Changing a minibinder against an Rrf2 family regulator

The binder covers a largely hydrophobic surface of helices and loops, dotted with charged side chains, on an Rrf2 family transcriptional regulator from Candidatus Falkowbacteria. None of these binders has been made or tested; all structures and binding effects are computed.

Target sequence: MFQISAKTDYGLLIMLELARHTDQVVPLSPLAKRLKVSSPYLSQIANHLQKAGLIISREGSGGGYTLARPASKIEVMSVLEALSGEMKVRCTHSGGACPHFRDCGLKSAWPILIDDIKLSLSKRTLSSLLKQTI

Starting binder, 63 residues: SNFFDFSFIPRRLFFEELAKNPRFRRLLKERGVEEFIRILRRVSSSKSFYDFLSREMRKRFGN

Structure prediction before any mutation:
Amino acid sequence: MFQISAKTDYGLLIMLELARHTDQVVPLSPLAKRLKVSSPYLSQIANHLQKAGLIISREGSGGGYTLARPASKIEVMSVLEALSGEMKVRCTHSGGACPHFRDCGLKSAWPILIDDIKLSLSKRTLSSLLKQTI
Amino acid sequence: SNFFDFSFIPRRLFFEELAKNPRFRRLLKERGVEEFIRILRRVSSSKSFYDFLSREMRKRFGN
């Protein structure tokens, strides 16, 4: 159950696509074609981002989306949370209910590392991520 | 939530943040990369995530 949600990946890709085209209304159909997924599927993900206040639906030029605010003002963590909720580690969050708890040599280290990563990501903006190759 | 549940963080983004983390780098110096990977193998429920993470860790920190 260590899966990175496809929804989260595509949601982040939508946000990066909008950030690349500052001040333009961006349709999702070309991105959907590039990713070999249906346009309705990407629109469904875009609806989640819109409800979180991260993007705005726009009319004109066949329709599309823009960022709700500058990419420098959008935290990466906000995008991730809009699509998947709070990031959690089962080892300690479930009170040790992890099936590997007894023999896991990482049980004390993982929660600390995950909190460190959450803090680091909370300082990242969409613009800073755009300059980094993923 | 699931065990080691990173369902809303892309694997690459997670790895890059982890790899630069000073606490993680100290852990690797103290335990060694291969011991860390061995533990991951025992506790991971996703072969593809384990394969990704172990490969990237060996590339970045292994010999």
């Amino acid at each position: 159950m260590f899966q990175i949600s496809a929804k989260t990946d595509y949601g982040l890709l939508i946000m990066l696509e909008l950030a690349r085209h500052t001040d333009q209304v961006v349709p999702l159909s070309p991105l959907a074609k590039r990713l070999k997924v249906s346009s309705p599927y990407l629109s469904q993900i875009a609806n989640h981002l819109q409800k979180a206040g991260l993007i705005i639906s726009r009319e004109g030029s066949g329709g599309g989306y823009t960022l709700a605010r500058p990419a420098s003002k959008i935290e990466v963590m906000s995008v991730l949370e809009a699509l998947s909720g709070e990031m959690k580690v089962r080892c300690t969050h479930s009170g040790g209910a992890c099936p590997h708890f007894r023999d896991c040599g990482l049980k004390s280290a993982w929660p600390i590392l995950i909190d460190d990563i959450k803090l680091s990501l909370s300082k990242r903006t969409l613009s800073s991520l755009l300059k980094q190759t993923i | 939530s699931n065990f080691f549940d990173f369902s809303f963080i892309p694997r690459r983004l997670f790895f890059e943040e982890l790899a630069k983390n000073p606490r993680f780098r100290r852990l690797l110096k103290e335990r060694g990369v291969e011991e860390f990977i061995r533990i991951l193998r025992r506790v991971s429920s996703s072969k593809s995530f384990y394969d990704f993470l172990s490969r990237e860790m060996r590339k970045r920190f292994g010999n």

Each mutant is built on and compared with the working design, the best one so far. Residues belong to the binder unless marked as the target's.

1. How would you describe the impact of R12M+L18A+R23A on binding? Prediction: Negative, most likely. The mutant has no reliable pose and is dropped. R12 has no steady contact to lose, but L18 rests on target L113 and I117, while R23 lies against target I112 and L113 and forms a salt bridge with target D116. Alanines are probably too short to cover this patch.

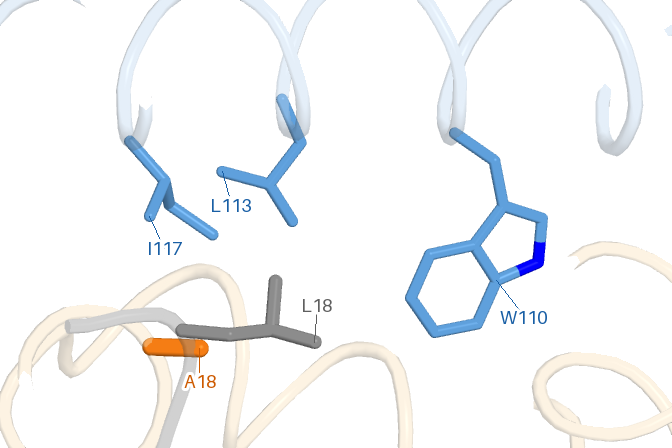
L18A near target W110, L113 and I117, with the old side chain gray, the new one orange and target residues blue. In every panel, a dashed line is a polar contact in that particular model; the discussion ignores those that don't recur across predictions.

2. Could R11S+E17R weaken the interaction with the target? Prediction: Yes, it likely weakens it greatly. No convincing complex emerges. In the working design, R11 only grazes target I4, whereas E17 hydrogen-bonds to target S120 and pairs with target R124. Arginine at 17 would plausibly turn that attraction into repulsion.

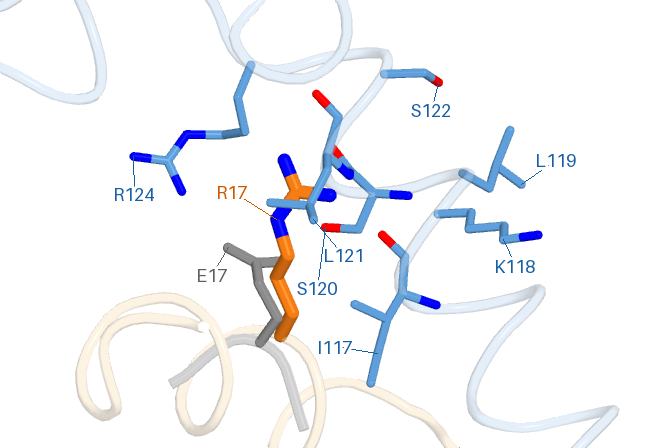
E17R laid onto the earlier pose, beside target S120, L121 and R124.

3. What's the verdict on N21Y+L40S? Prediction: Unfavourable, with much weaker binding. The mutant cannot be placed with confidence. Loop residue N21 hydrogen-bonds to target D116, and L40 in helix 3 leans on target W110. Tyrosine may crowd the first site, and small, polar serine may leave the tryptophan uncovered.

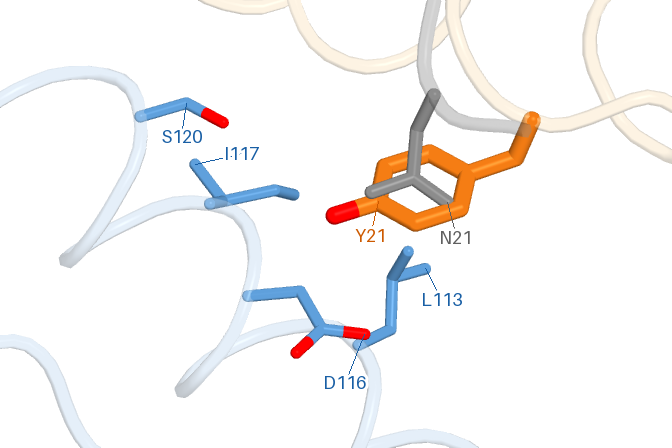
N21Y beside target L113, D116 and S120.

4. How would you describe the impact of I9L+P10G+L13I? Prediction: Positive, most likely, and this becomes the working design. The binder shifts, and position 9, previously without a steady partner, meets target L12. Position 10 gives up proline's packing on target D9 and L12, and the backbones of L9 and G10 both hydrogen-bond to target D9. Residue 13 moves from target L121 to target L129. Helix 1 may sit better this way, though no single change can take the credit.

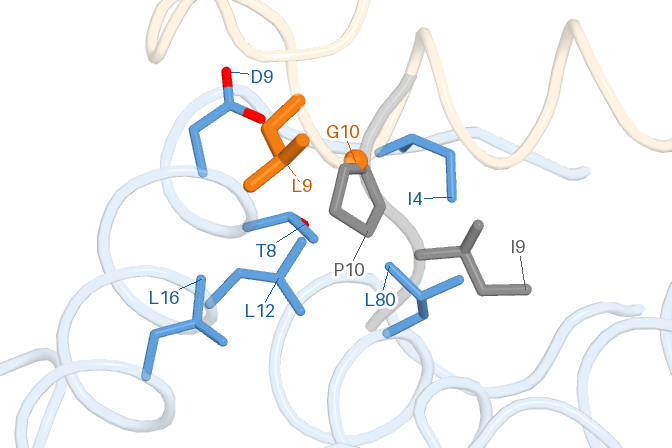
I9L+P10G near target D9 and L12, with the old binder laid onto the new pose.

5. Could F3H+S45L weaken the interaction? Prediction: Unlikely; it should stay similar, and the changes are not kept. The pose shifts, position 3 loses a glancing contact with target Q132, and position 45 trades a hydrogen bond to target Q3 for light touches on target M1, F2 and W110. Neither original loop contact seems essential.

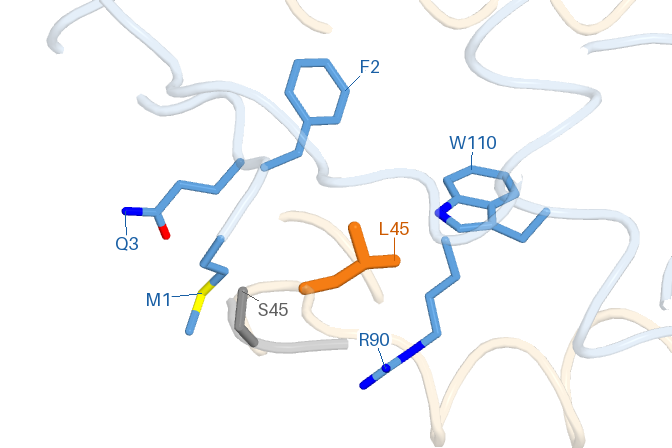
S45L among target M1, F2, Q3 and W110.

6. What's the verdict on L9E+F24Q? Prediction: Unfavourable, with far weaker binding. No dependable pose is found. L9 and F24 normally lie against target L12 and L113 respectively, and polar replacements suit these leucines poorly. Glutamate at 9 may also be repelled by target D9.

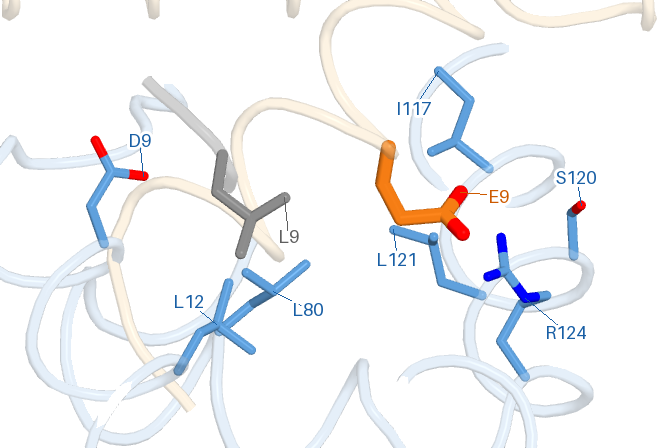
L9E laid onto the earlier pose, near target D9 and L12.

7. What impact would N21S+R23H+F49Y have on binding? Prediction: Negligible, most likely, so the working design stands. S21 preserves the hydrogen bond to target D116. H23 replaces the salt bridge to that aspartate with a hydrogen bond and still touches target I112. Residue 49 moves from target Q3 and I4 to target M1. Comparable contacts appear to stand in for the old ones.

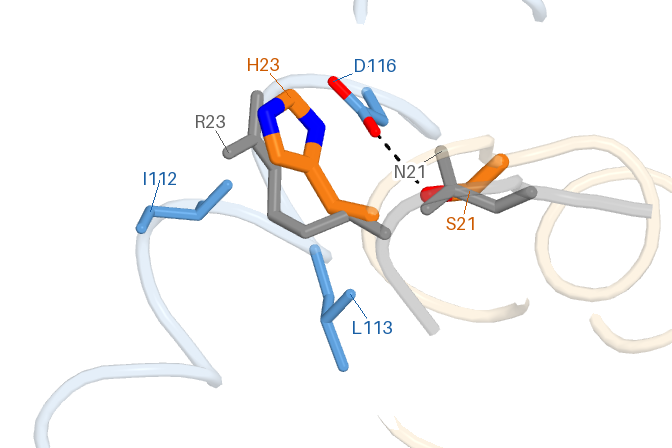
N21S+R23H beside target I112, L113 and D116.

8. Could I39L+S46R+F49L weaken the interaction? Prediction: Unlikely; it should stay much the same, and nothing is carried forward. L39 keeps isoleucine's contact with target L106. Position 46 loses its hydrogen bonds to target Q3, and position 49 leaves target Q3 and I4. New packing by E17 and L18, on target I117 and L113, may compensate.

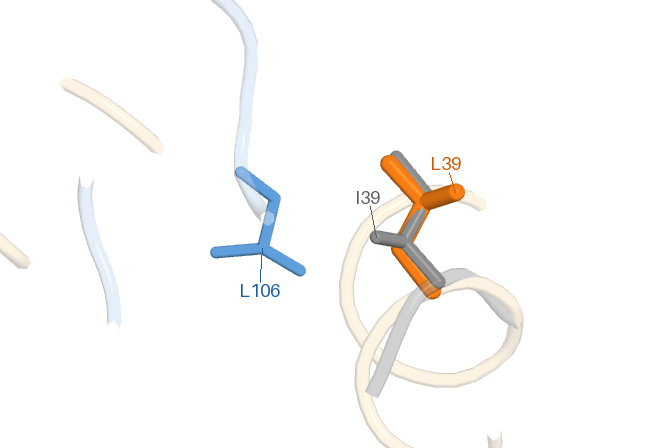
I39L beside target L106, with the old binder laid onto the new pose.

9. What's the verdict on F4S+R23M+F49M? Prediction: Neutral. Binding should be about unchanged, so the working design stays. Position 4 lets go of target T133, and M49 settles on target F2 and I4. M23 lacks the salt bridge to target D116 but still covers target I112 and L113, suggesting that packing matters more than charge here.

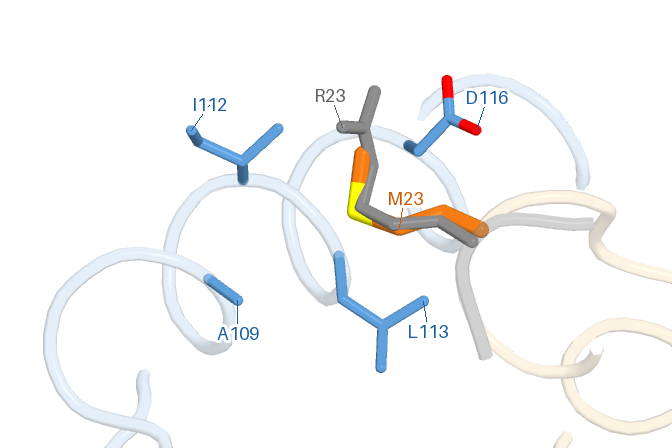
R23M near target I112, L113 and D116.

10. How would you describe the impact of G10F+R31G? Prediction: Negative, most likely. F10 keeps the backbone bond to target D9 and reaches target F2, I4, L12, L80 and L121, but the binder shifts and E17 leaves target L121. G31 loses arginine's hydrogen bond to the backbone of target G105, and glycine may loosen helix 2. These costs apparently outweigh the added packing.

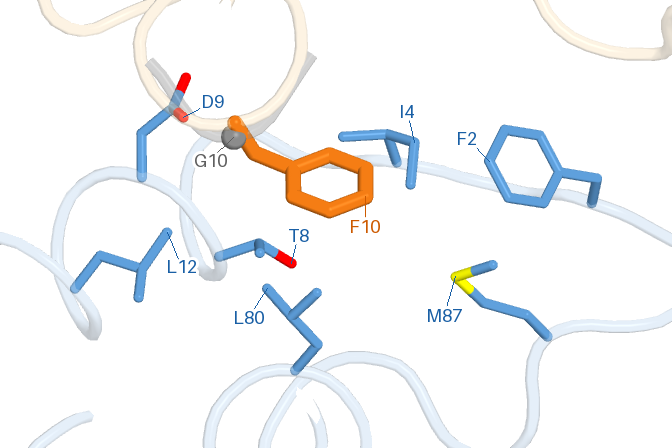
G10F among target F2, I4, D9, L12 and L80.

11. Could F4N+R11P+F24L weaken the interaction? Prediction: Unlikely; it should stay similar, and the mutant is set aside. Position 4 loses target T133. P11 still rests on target I4, without arginine's hydrogen bond to its backbone. L24 maintains the contact with target L113, so a hydrophobic side chain without a ring seems sufficient there.

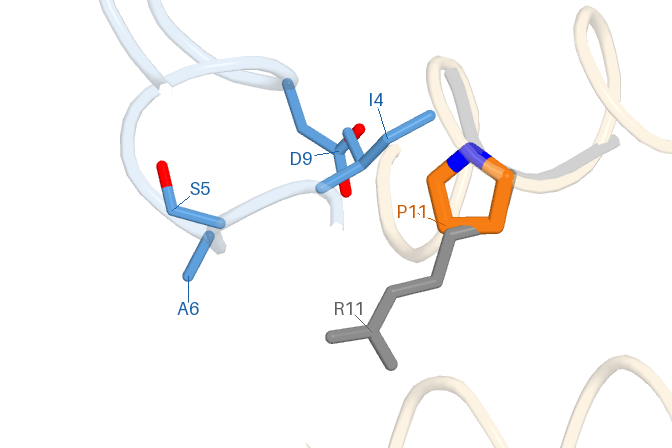
R11P near target I4 and D9.

12. What's the verdict on F4N+I39E? Prediction: Favourable: binding improves, and both changes enter the working design. E39 stays against target L106 and adds a hydrogen bond to the backbone of target G105, while R42 gains one to the backbone of target D103. N4 loses target T133. Since F4N also appears in neutral mutant 11, these bonds to the target loop are the likelier explanation, though I39E is not tested alone.

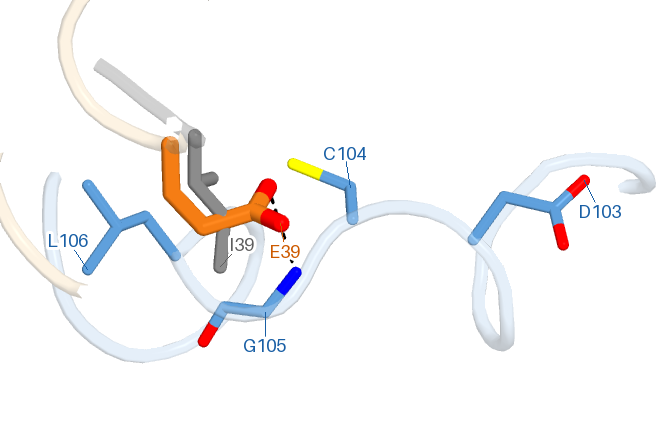
I39E beside target D103, G105 and L106.

13. What impact would G10P+I13L+E39I have? Prediction: Negative, most likely. All three restore starting residues. P10 packs broadly, including on target I4, L12 and L80, and residue 13 keeps target L129. However, positions 9 and 10 lose their backbone bonds to target D9, and positions 39 and 42 lose their bonds to target G105 and D103. Hydrophobic contact seems a poor substitute for them.

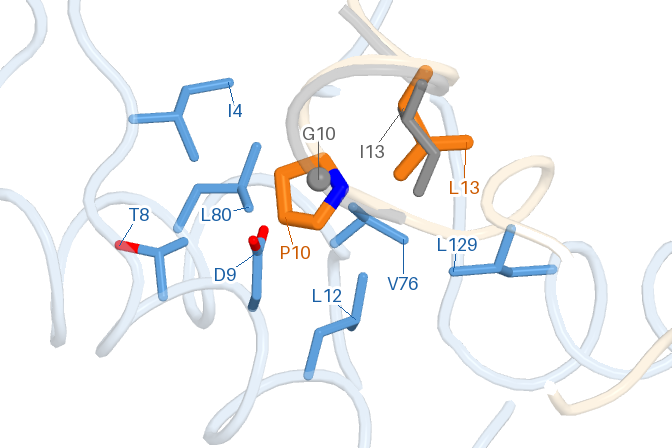
G10P+I13L near target D9, L12, L80 and L129.

14. Could F6P+S45G weaken the interaction? Prediction: Unlikely; it should strengthen it, and this becomes the working design. P6 keeps target L13 while releasing target T133. Position 45 swaps a hydrogen bond to the backbone of target M1 for a backbone-to-backbone bond with target F2. Elsewhere, R11 gains a salt bridge and a backbone bond to target D9, though R31 loses target G105. Rigid proline and flexible glycine may help their loops fit the surface.

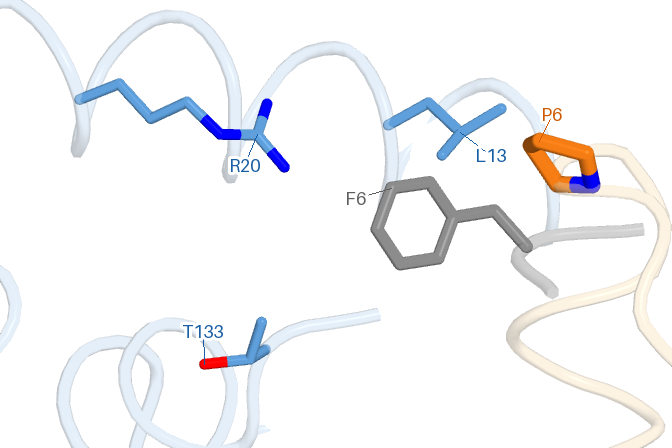
F6P near target L13, R20 and T133.

15. What's the verdict on P6L+R23Q? Prediction: Unfavourable, with weaker binding. L6 touches target T133 as well as target L13, but Q23 only brushes target I112, L113 and D116, giving up both close packing and the salt bridge. R11 also loses its bonds to target D9. Either loss could contribute.

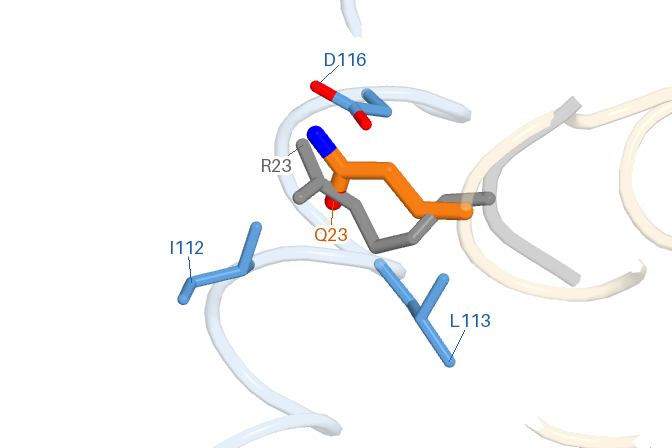
R23Q beside target I112, L113 and D116.

16. How would you describe the impact of F14H+F49M? Prediction: Strongly negative, most likely. The mutant has no trustworthy pose. In the working design, F14 nestles among target F2, I4, M87 and I117, and F49 covers target F2, Q3 and I4. F49M is tolerated in mutant 9, on an earlier design, so suspicion falls mainly on polar histidine entering the hydrophobic pocket.

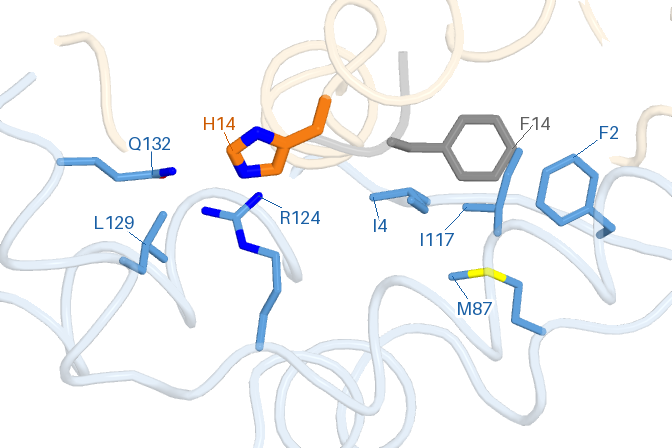
F14H laid onto the earlier pose, among target F2, I4, M87 and I117.

17. Could E39F+V43M+M57Q weaken the interaction? Prediction: Yes, it likely weakens it severely. Residue 39, by now resting on target S108, moves onto target F101, C104, L106 and W110. Position 43 loses its backbone bond to target F2 and exchanges target V89 and W110 for target M1, R90 and C91. Position 57 also leaves target W110. The bulkier residues at 39 and 43 may disrupt the fit around this tryptophan.

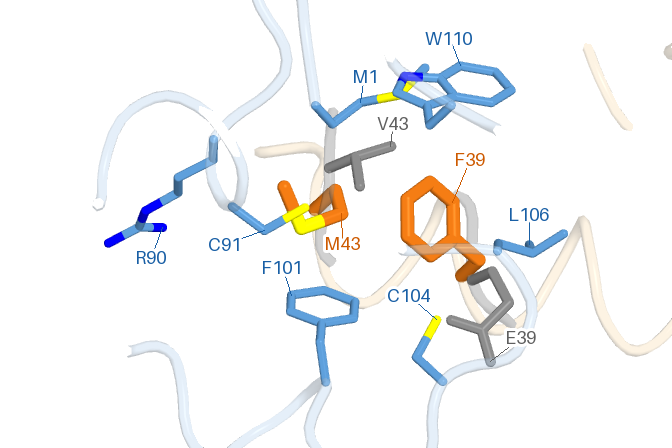
E39F+V43M near target M1, C91, L106 and W110.

18. What's the verdict on F8L+I13L+F36N? Prediction: Unfavourable, with much weaker binding. Position 8 merely skims target D9 either way, and residue 13 moves from target L129 to target L121. N36 loses phenylalanine's packing on target W110 and L113, along with a backbone bond to the tryptophan, which is probably the main cost.

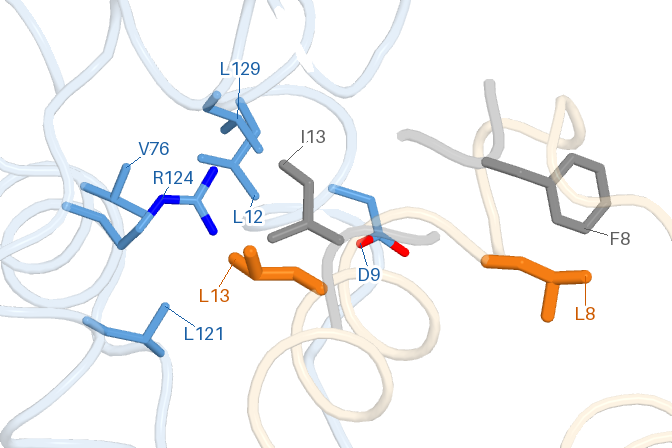
F8L+I13L near target D9, L121 and L129.

The best design overall is mutant 14, which carries F4N+F6P+I9L+P10G+L13I+I39E+S45G. It is predicted to bind far better than the start, with a confidently modelled interface.

Final sequence: SNFNDPSFLGRRIFFEELAKNPRFRRLLKERGVEEFIRELRRVSGSKSFYDFLSREMRKRFGN

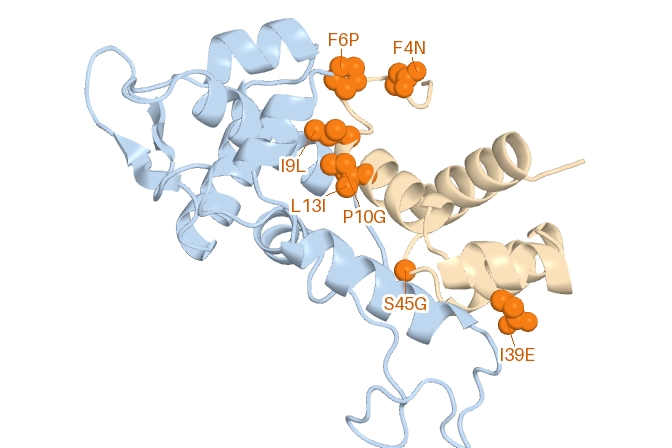
The final complex, with the target pale blue, the binder pale orange and side chains that differ from the start as orange spheres.

What does this target want from a binder? The predictions favour a hydrophobic centre: F14 among target F2, I4, M87 and I117, with L18, F24, F36, L40, V43 and M57 covering the patch around target W110 and L113. Leucine also serves at 24, and L9 and I13 extend the packing to target L12 and L129.

Around this centre they favour matched polar partners: E17 for target S120 and R124, R11 for target D9, a small hydrogen-bonding residue at 21 for target D116, and glutamate at 39 by the loop bearing target S108. Position 23 seems to need close packing on target I112 more than it needs charge. Glycines at 10 and 45, with backbone bonds to target D9 and F2, accompany predicted gains, as does proline at 6.

Because the changes come in groups, individual roles remain inferences. Still, the predictions argue against polar or very small residues at the hydrophobic positions, a positive charge at 17, and bulky rings at 10, 21 or 39, even where they add contacts.